# Single replacements in a minibinder against a bacterial DUF4376 domain-containing protein

The target was a bacterial DUF4376 domain-containing protein, or possibly one domain of it, with the sequence: MYAVYVKIDGERNITMVNSDTFLGDPVPEGWIKVDEGTGDAYFLAQNNYLPQPLVTDDGKYRWRLDGSGQIVENDLTPTLDELKAVKRAEIAAARYAAEIAGIALNGALIRTDRESQALITGAALAASQSEDETYSVTWKAKSGFVTLSAAQVIAVAQAVRQHVQSSFDREAALQAAIDAAATEAELNGITW

The starting design was a minibinder of 63 residues: MSDLFDIESNAKNASEEELKEAIKELEEKFGGLTPEEAPADYTVYKTFKEILKKRLKKKQEKR

Structure prediction before any mutation:
Amino acid sequence: MYAVYVKIDGERNITMVNSDTFLGDPVPEGWIKVDEGTGDAYFLAQNNYLPQPLVTDDGKYRWRLDGSGQIVENDLTPTLDELKAVKRAEIAAARYAAEIAGIALNGALIRTDRESQALITGAALAASQSEDETYSVTWKAKSGFVTLSAAQVIAVAQAVRQHVQSSFDREAALQAAIDAAATEAELNGITW
Amino acid sequence: MSDLFDIESNAKNASEEELKEAIKELEEKFGGLTPEEAPADYTVYKTFKEILKKRLKKKQEKR
């Protein structure tokens, strides 16, 4: 025979479940007895007493202890603010995907991943500090190594910068629309 | 990387006359680009135009 105990927070959410077997004698302060029984559900109550984990993947408590001492389910319906937080993350992820997807330039795909952004920016800085028209740099592309002039490096870097800027400009507009949305229907209409 | 980069490459160490021809070729082949249809190509075209014009101005100042 095992006794099952829970701990609750200030809103009576159940934050812990355990059996008296693991809590000691006497049971520590703050633990509330809720049931007795036999078998693994009562012996390993911390894992087996309730049919789901105490906390959802997004950090909400699933159960509370009501005023009569019964375990009841919490309402997990998302609020508009919670839905907005999810949408903001989705839009930021879409912006990142578009940012790094590459750009079409002169019939070829130019990489725009963060490493490529950093490398082309550094190369363009070096090229812009040179007045020498014979300046060139060997650049590693998908198809092999190519030689780029200072002007070509600067031009590619500017194209990459414009792409990144337009990606962030689009995100900023959509994040502002999310902030302004007053209904779930308005929010659902905001997409990348 | 065909015609756009080739125009700039062929204008390295170019004479005043060759620079004028390079700018003319750039406008003929790429002057119709719009930023909406080909944003990267448009940006490169504008950048090359600015660079070639600077090179031309420097050649004209040395005369």

The site comprised a target helix, from Ala151 to Gln162, the strand residues Ile103 to Leu105, Leu148 and Ser149, and the loop residues Asn106, Glu133 and Thr134. The binder met this surface mainly with its first and third helices. Every complex was a prediction, and effects on binding were computed from those models rather than measured. Each trial made one replacement in the template, meaning the best design up to that point.

## Trial 1: L4S

Leu4, in the binder's first helix, only grazed target Asn106 and was replaced by serine. Predicted affinity fell sharply. The variant could not be placed reliably on the target, perhaps because a small polar residue supported the start of the helix less well than leucine.

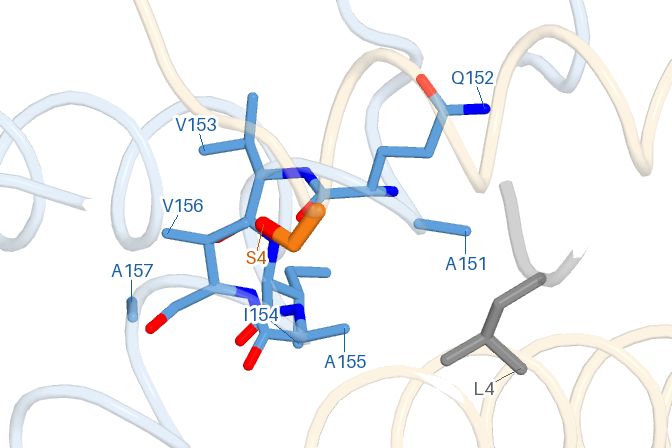
L4S laid onto the template's pose, with the old side chain in gray, the new one in orange and target residues Ala151 to Ala157 in blue. Dashes in these pictures mark polar contacts in a single prediction; the description keeps to bonds found in a majority of the models.

## Trial 2: E50K

Lysine reversed the charge of binder Glu50, a third-helix residue with no lasting target contact. The variant was predicted to bind far worse, and no dependable complex emerged. The contacts did not explain this, although the reversal may have disturbed charge pairing within the binder.

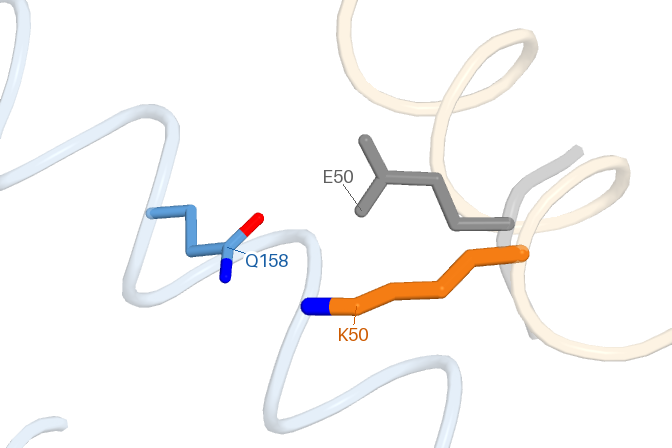
E50K laid onto the template's pose, with target Gln158.

## Trial 3: L4F

Binder Leu4, with its marginal contact to target Asn106, was changed to phenylalanine. Computed binding went down steeply, and the binding mode became uncertain. Since both a larger hydrophobic residue and a small polar one had fared poorly, the shape of leucine may have mattered.

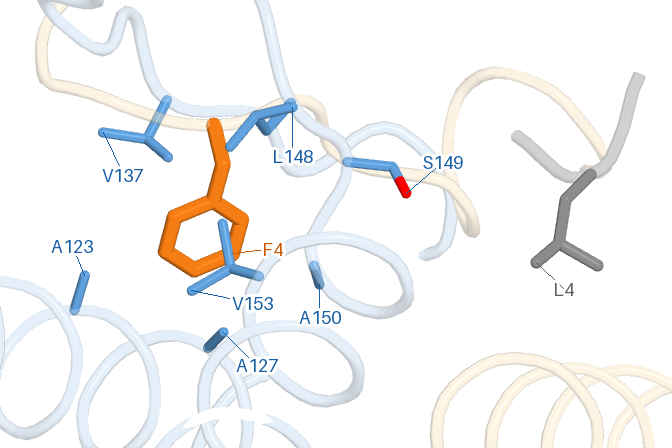
L4F superimposed on the template's pose, with target residues including Val137, Leu148 and Val153.

## Trial 4: K12R

Arginine replaced Lys12, a binder loop residue that brushed target Glu133 and Ser149. The replacement was predicted to be very harmful. It left no trustworthy pose, and because the positive charge was retained, the bulkier guanidinium group was a possible cause.

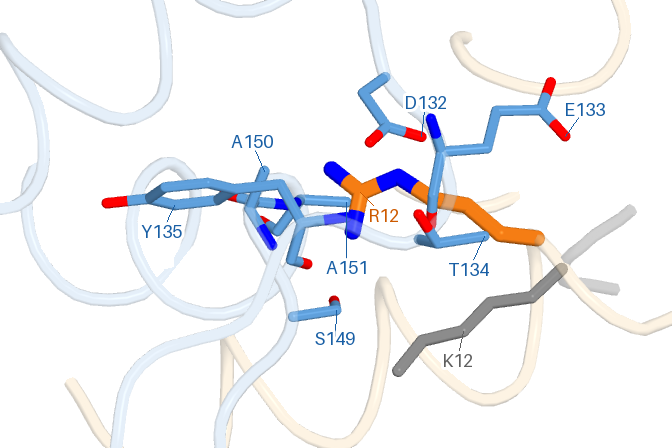
K12R laid onto the template's pose, with target residues including Glu133, Thr134 and Ser149.

## Trial 5: L4T

Threonine took the place of binder Leu4, which lay just within reach of target Asn106. Predicted affinity decreased greatly, and the model gave no reliable placement. Serine, phenylalanine and threonine all favor helices less than leucine does, so weaker local structure could account for all three results.

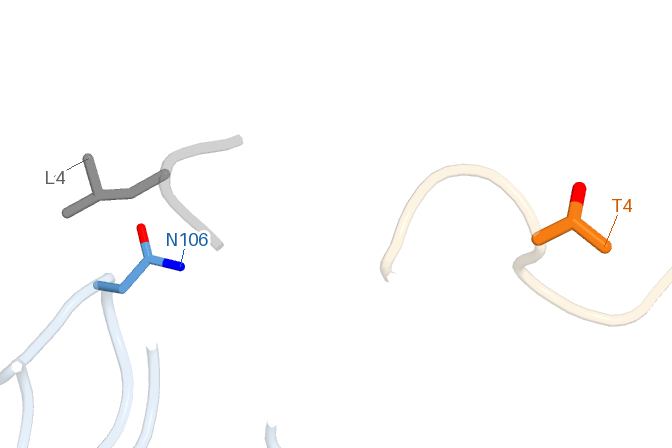
L4T superimposed on the template's pose, with target Asn106.

## Trial 6: R55Y

Arg55, in the binder's third helix, formed a salt bridge with target Glu133 and was changed to tyrosine. A large fall in predicted affinity followed. No credible pose remained to inspect, but a rigid, neutral ring was probably a poor substitute for a long, positive side chain beside this acidic loop.

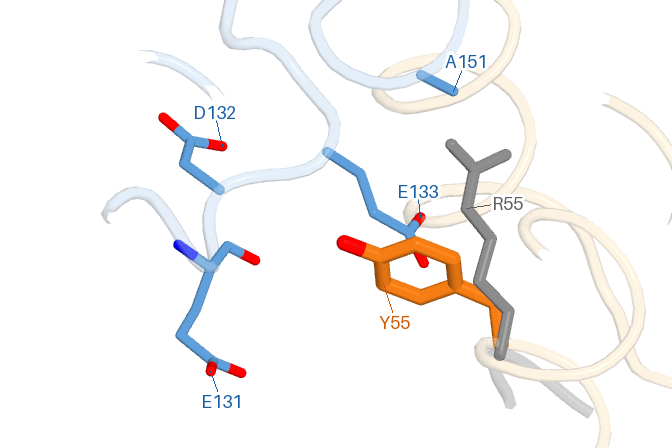
R55Y laid onto the template's pose, with target Glu131, Asp132, Glu133 and Ala151.

## Trial 7: N10K

Binder Asn10, in the first helix, had no persistent contact with the target and became lysine. This variant was predicted to bind better and became the template. Lys10 also stayed clear of the target, but binder Asp3 gained a hydrogen bond to target Asn106. Lysine suits helices better than asparagine, so it may have acted indirectly by steadying the first helix.

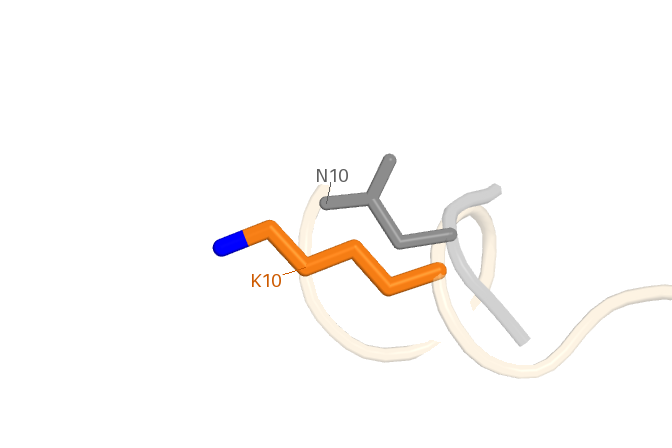
N10K, with no target residue close enough to be drawn.

## Trial 8: A11S

The neighboring binder residue, Ala11, likewise lacked a steady target partner and was replaced by serine. Computed binding stayed about level, and the template was kept. Ser11 found no partner either, suggesting that a small hydroxyl was tolerated but had nothing to contribute.

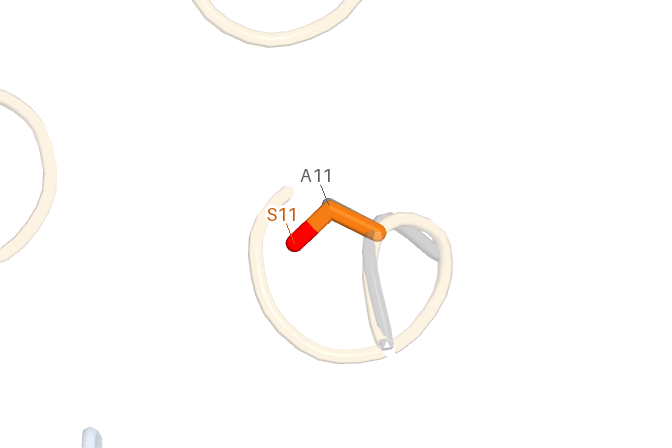
A11S, with no target residue near enough to show.

## Trial 9: E8Q

Glu8, in the binder's first helix, hydrogen-bonded to target Ser149 and Gln152 and rested against Ala151. When it became glutamine, predicted affinity fell a long way. Gln8 kept the same interactions, so the contacts alone offered no explanation. A charged carboxylate may have accepted stronger hydrogen bonds than the neutral amide.

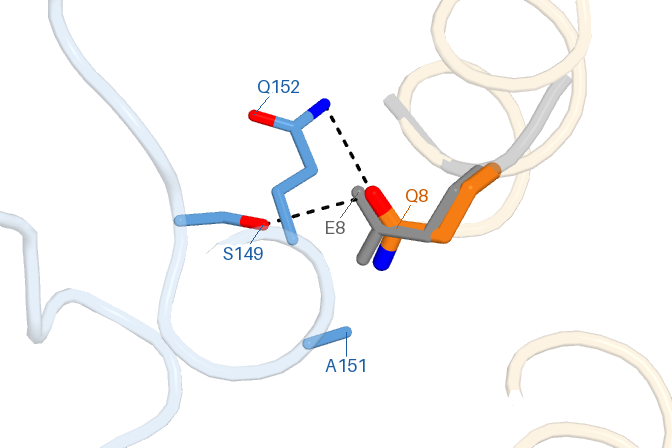
E8Q, with target Ser149, Ala151 and Gln152.

## Trial 10: E37K

Lysine replaced Glu37, a binder loop residue without a stable target contact. Predicted affinity rose, and E37K was carried forward with N10K. Lys37 did not engage the target directly. A longer-range electrostatic effect or a change in the loop's preferred shape was plausible, though the contacts established neither.

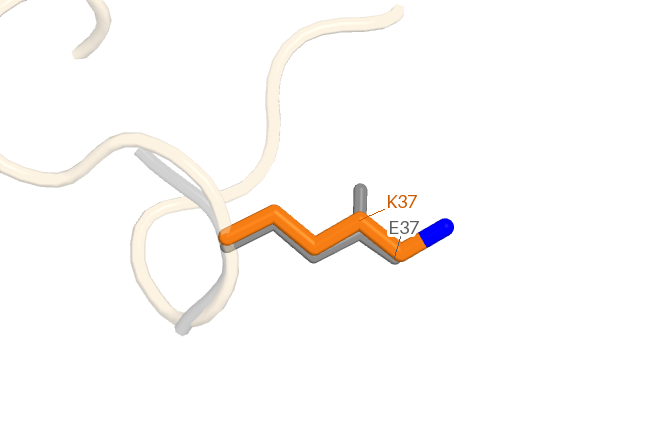
E37K, with no target residue within drawing distance.

## Trial 11: A11S

Binder Ala11, still without a target partner, was changed to serine in the template that now carried Lys37. The replacement was predicted to be harmless but brought no clear gain, and it was not retained. As before, serine made no lasting contact, consistent with a position outside the interface.

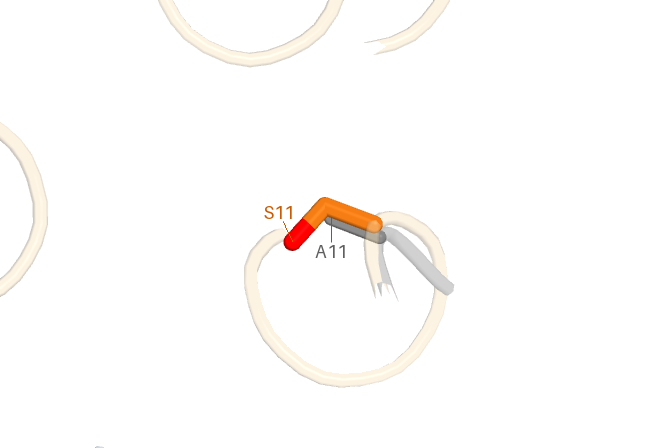
A11S, with no target residue close enough to appear.

## Trial 12: D3N

Asp3, in the binder's first helix, touched target Asn106 only lightly in this template and was replaced by asparagine. Predicted affinity was essentially unchanged, so the template stood. Asn3 lay more closely against Asn106, but apparently neither this contact nor the loss of charge counted for much.

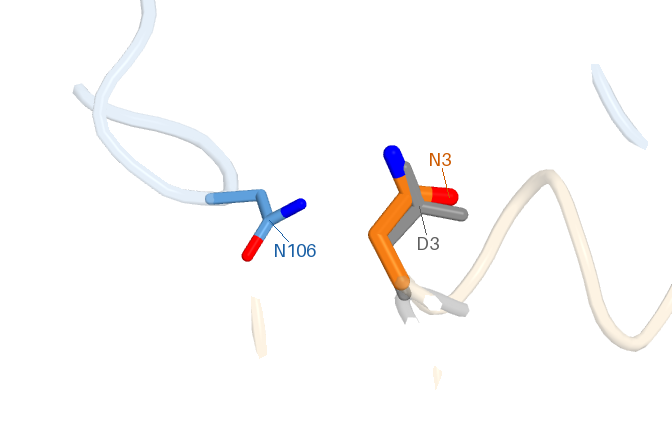
D3N, with target Asn106.

## Trial 13: E50K

Binder Glu50, which still made no regular contact with the target, was changed to lysine alongside Lys10 and Lys37. Computed binding again went far down, leaving the pose unresolved. The contrast with E37K suggested that the location of a charge reversal mattered more than the binder's net charge.

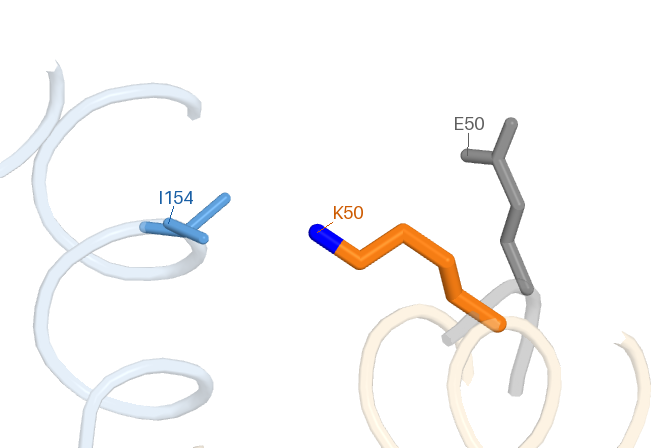
E50K superimposed on the template's pose, with target Ile154.

## Trial 14: R55Q

Glutamine replaced binder Arg55, which both leaned on target Glu133 and formed a salt bridge with it. The variant was predicted to bind worse. Gln55 kept no steady hold on the target. Like tyrosine, glutamine lacks arginine's combination of reach and positive charge, which probably suited the loop around Glu133.

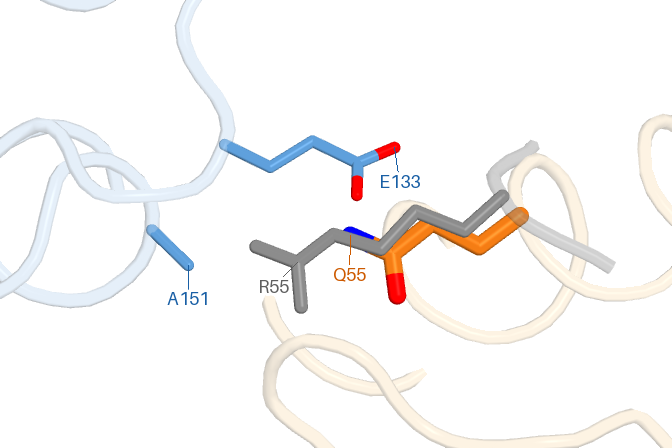
R55Q, with target Glu133 and Ala151.

## Trial 15: F5S

Phe5, in the binder's first helix, packed against target Leu148 and Gln152, and its backbone hydrogen-bonded to Gln152. Replacing it with serine was predicted to be severely harmful. The variant had no convincing position on the target. Serine has the same backbone groups, so loss of the ring's hydrophobic packing was the likely cause.

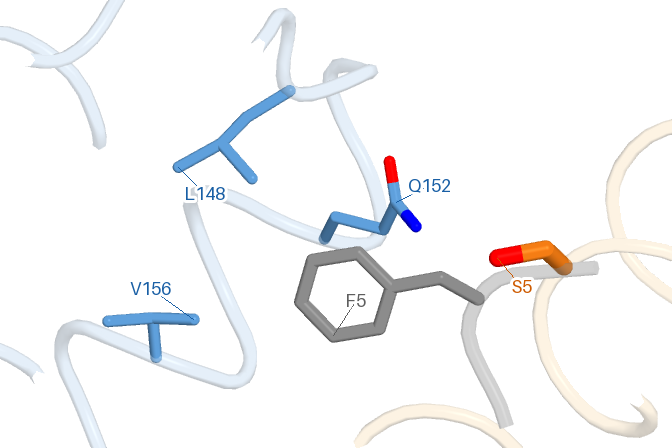
F5S, with target Leu148, Gln152 and Val156.

## Trial 16: A22V

Ala22, in the binder's second helix, had no sustained target contact and was replaced by valine. Predicted affinity increased, and A22V joined the template. Val22 remained off the interface, while the salt bridge between binder Arg55 and target Glu133 was lost. The contacts therefore did not explain the gain, which may have come from better packing among the binder's own helices.

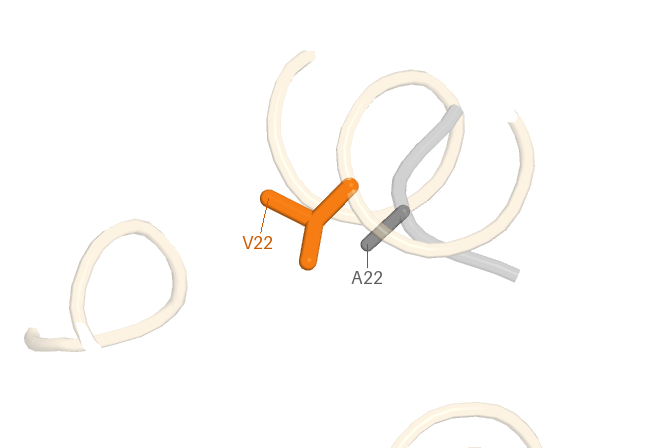
A22V, with no target residue near enough to be included.

## Trial 17: N13V

Valine replaced Asn13, a binder loop residue in glancing contact with target Thr134. Predicted affinity decreased markedly, and the template was kept. No reliable complex was obtained. Asparagine can adopt turn conformations that branched valine resists, so the loop after the first helix may have been strained.

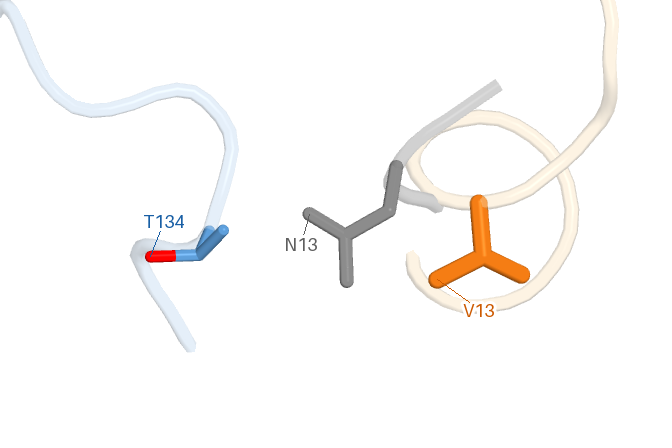
N13V laid onto the template's pose, with target Thr134.

## The final design and what the target favored

The best design carried N10K, A22V and E37K and was predicted to bind far better than the start, with a confidently modelled interface. Its sequence was: MSDLFDIESKAKNASEEELKEVIKELEEKFGGLTPEKAPADYTVYKTFKEILKKRLKKKQEKR

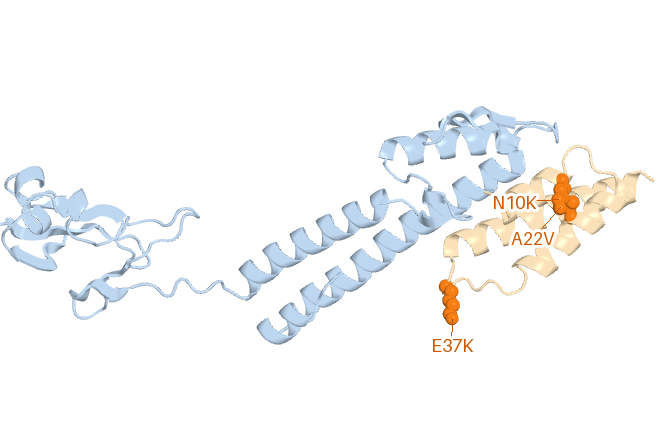
The whole final complex, with the target in pale blue, the binder in pale orange and the side chains that differ from the start as orange spheres.

The predictions favored a hydrophobic patch spanning the target's helix and strands. The aromatic ring of binder Phe5 lay against target Leu105, Leu148, Gln152 and Val156. From the binder's third helix, Ala40 and Val44 covered target Leu105, while Thr47, Phe48 and Ile51 covered the target helix from Ala151 to Ala155. These third-helix positions were never varied, so the case for them rested on modelled contacts alone.

Polar residues bordered this patch. Binder Glu8 hydrogen-bonded to target Ser149 and Gln152, and its acid was strongly preferred to the amide. Binder Ser9 bonded to target Gln152 and binder Thr43 to target Gln162, while target Asn106 was held by binder Asp41 and the backbone of Leu4. Arginine was favored over tyrosine or glutamine at binder position 55, although in the final model it only packed against target Glu133.

The predictions argued against removing the Phe5 ring, neutralizing Glu8 or reversing the charge of Glu50. They also favored keeping binder Leu4, Lys12 and Asn13, however slight their contacts when tested. Overall, they favored leaving the binding face intact and making changes away from it, with lysine at positions 10 and 37 and valine at position 22.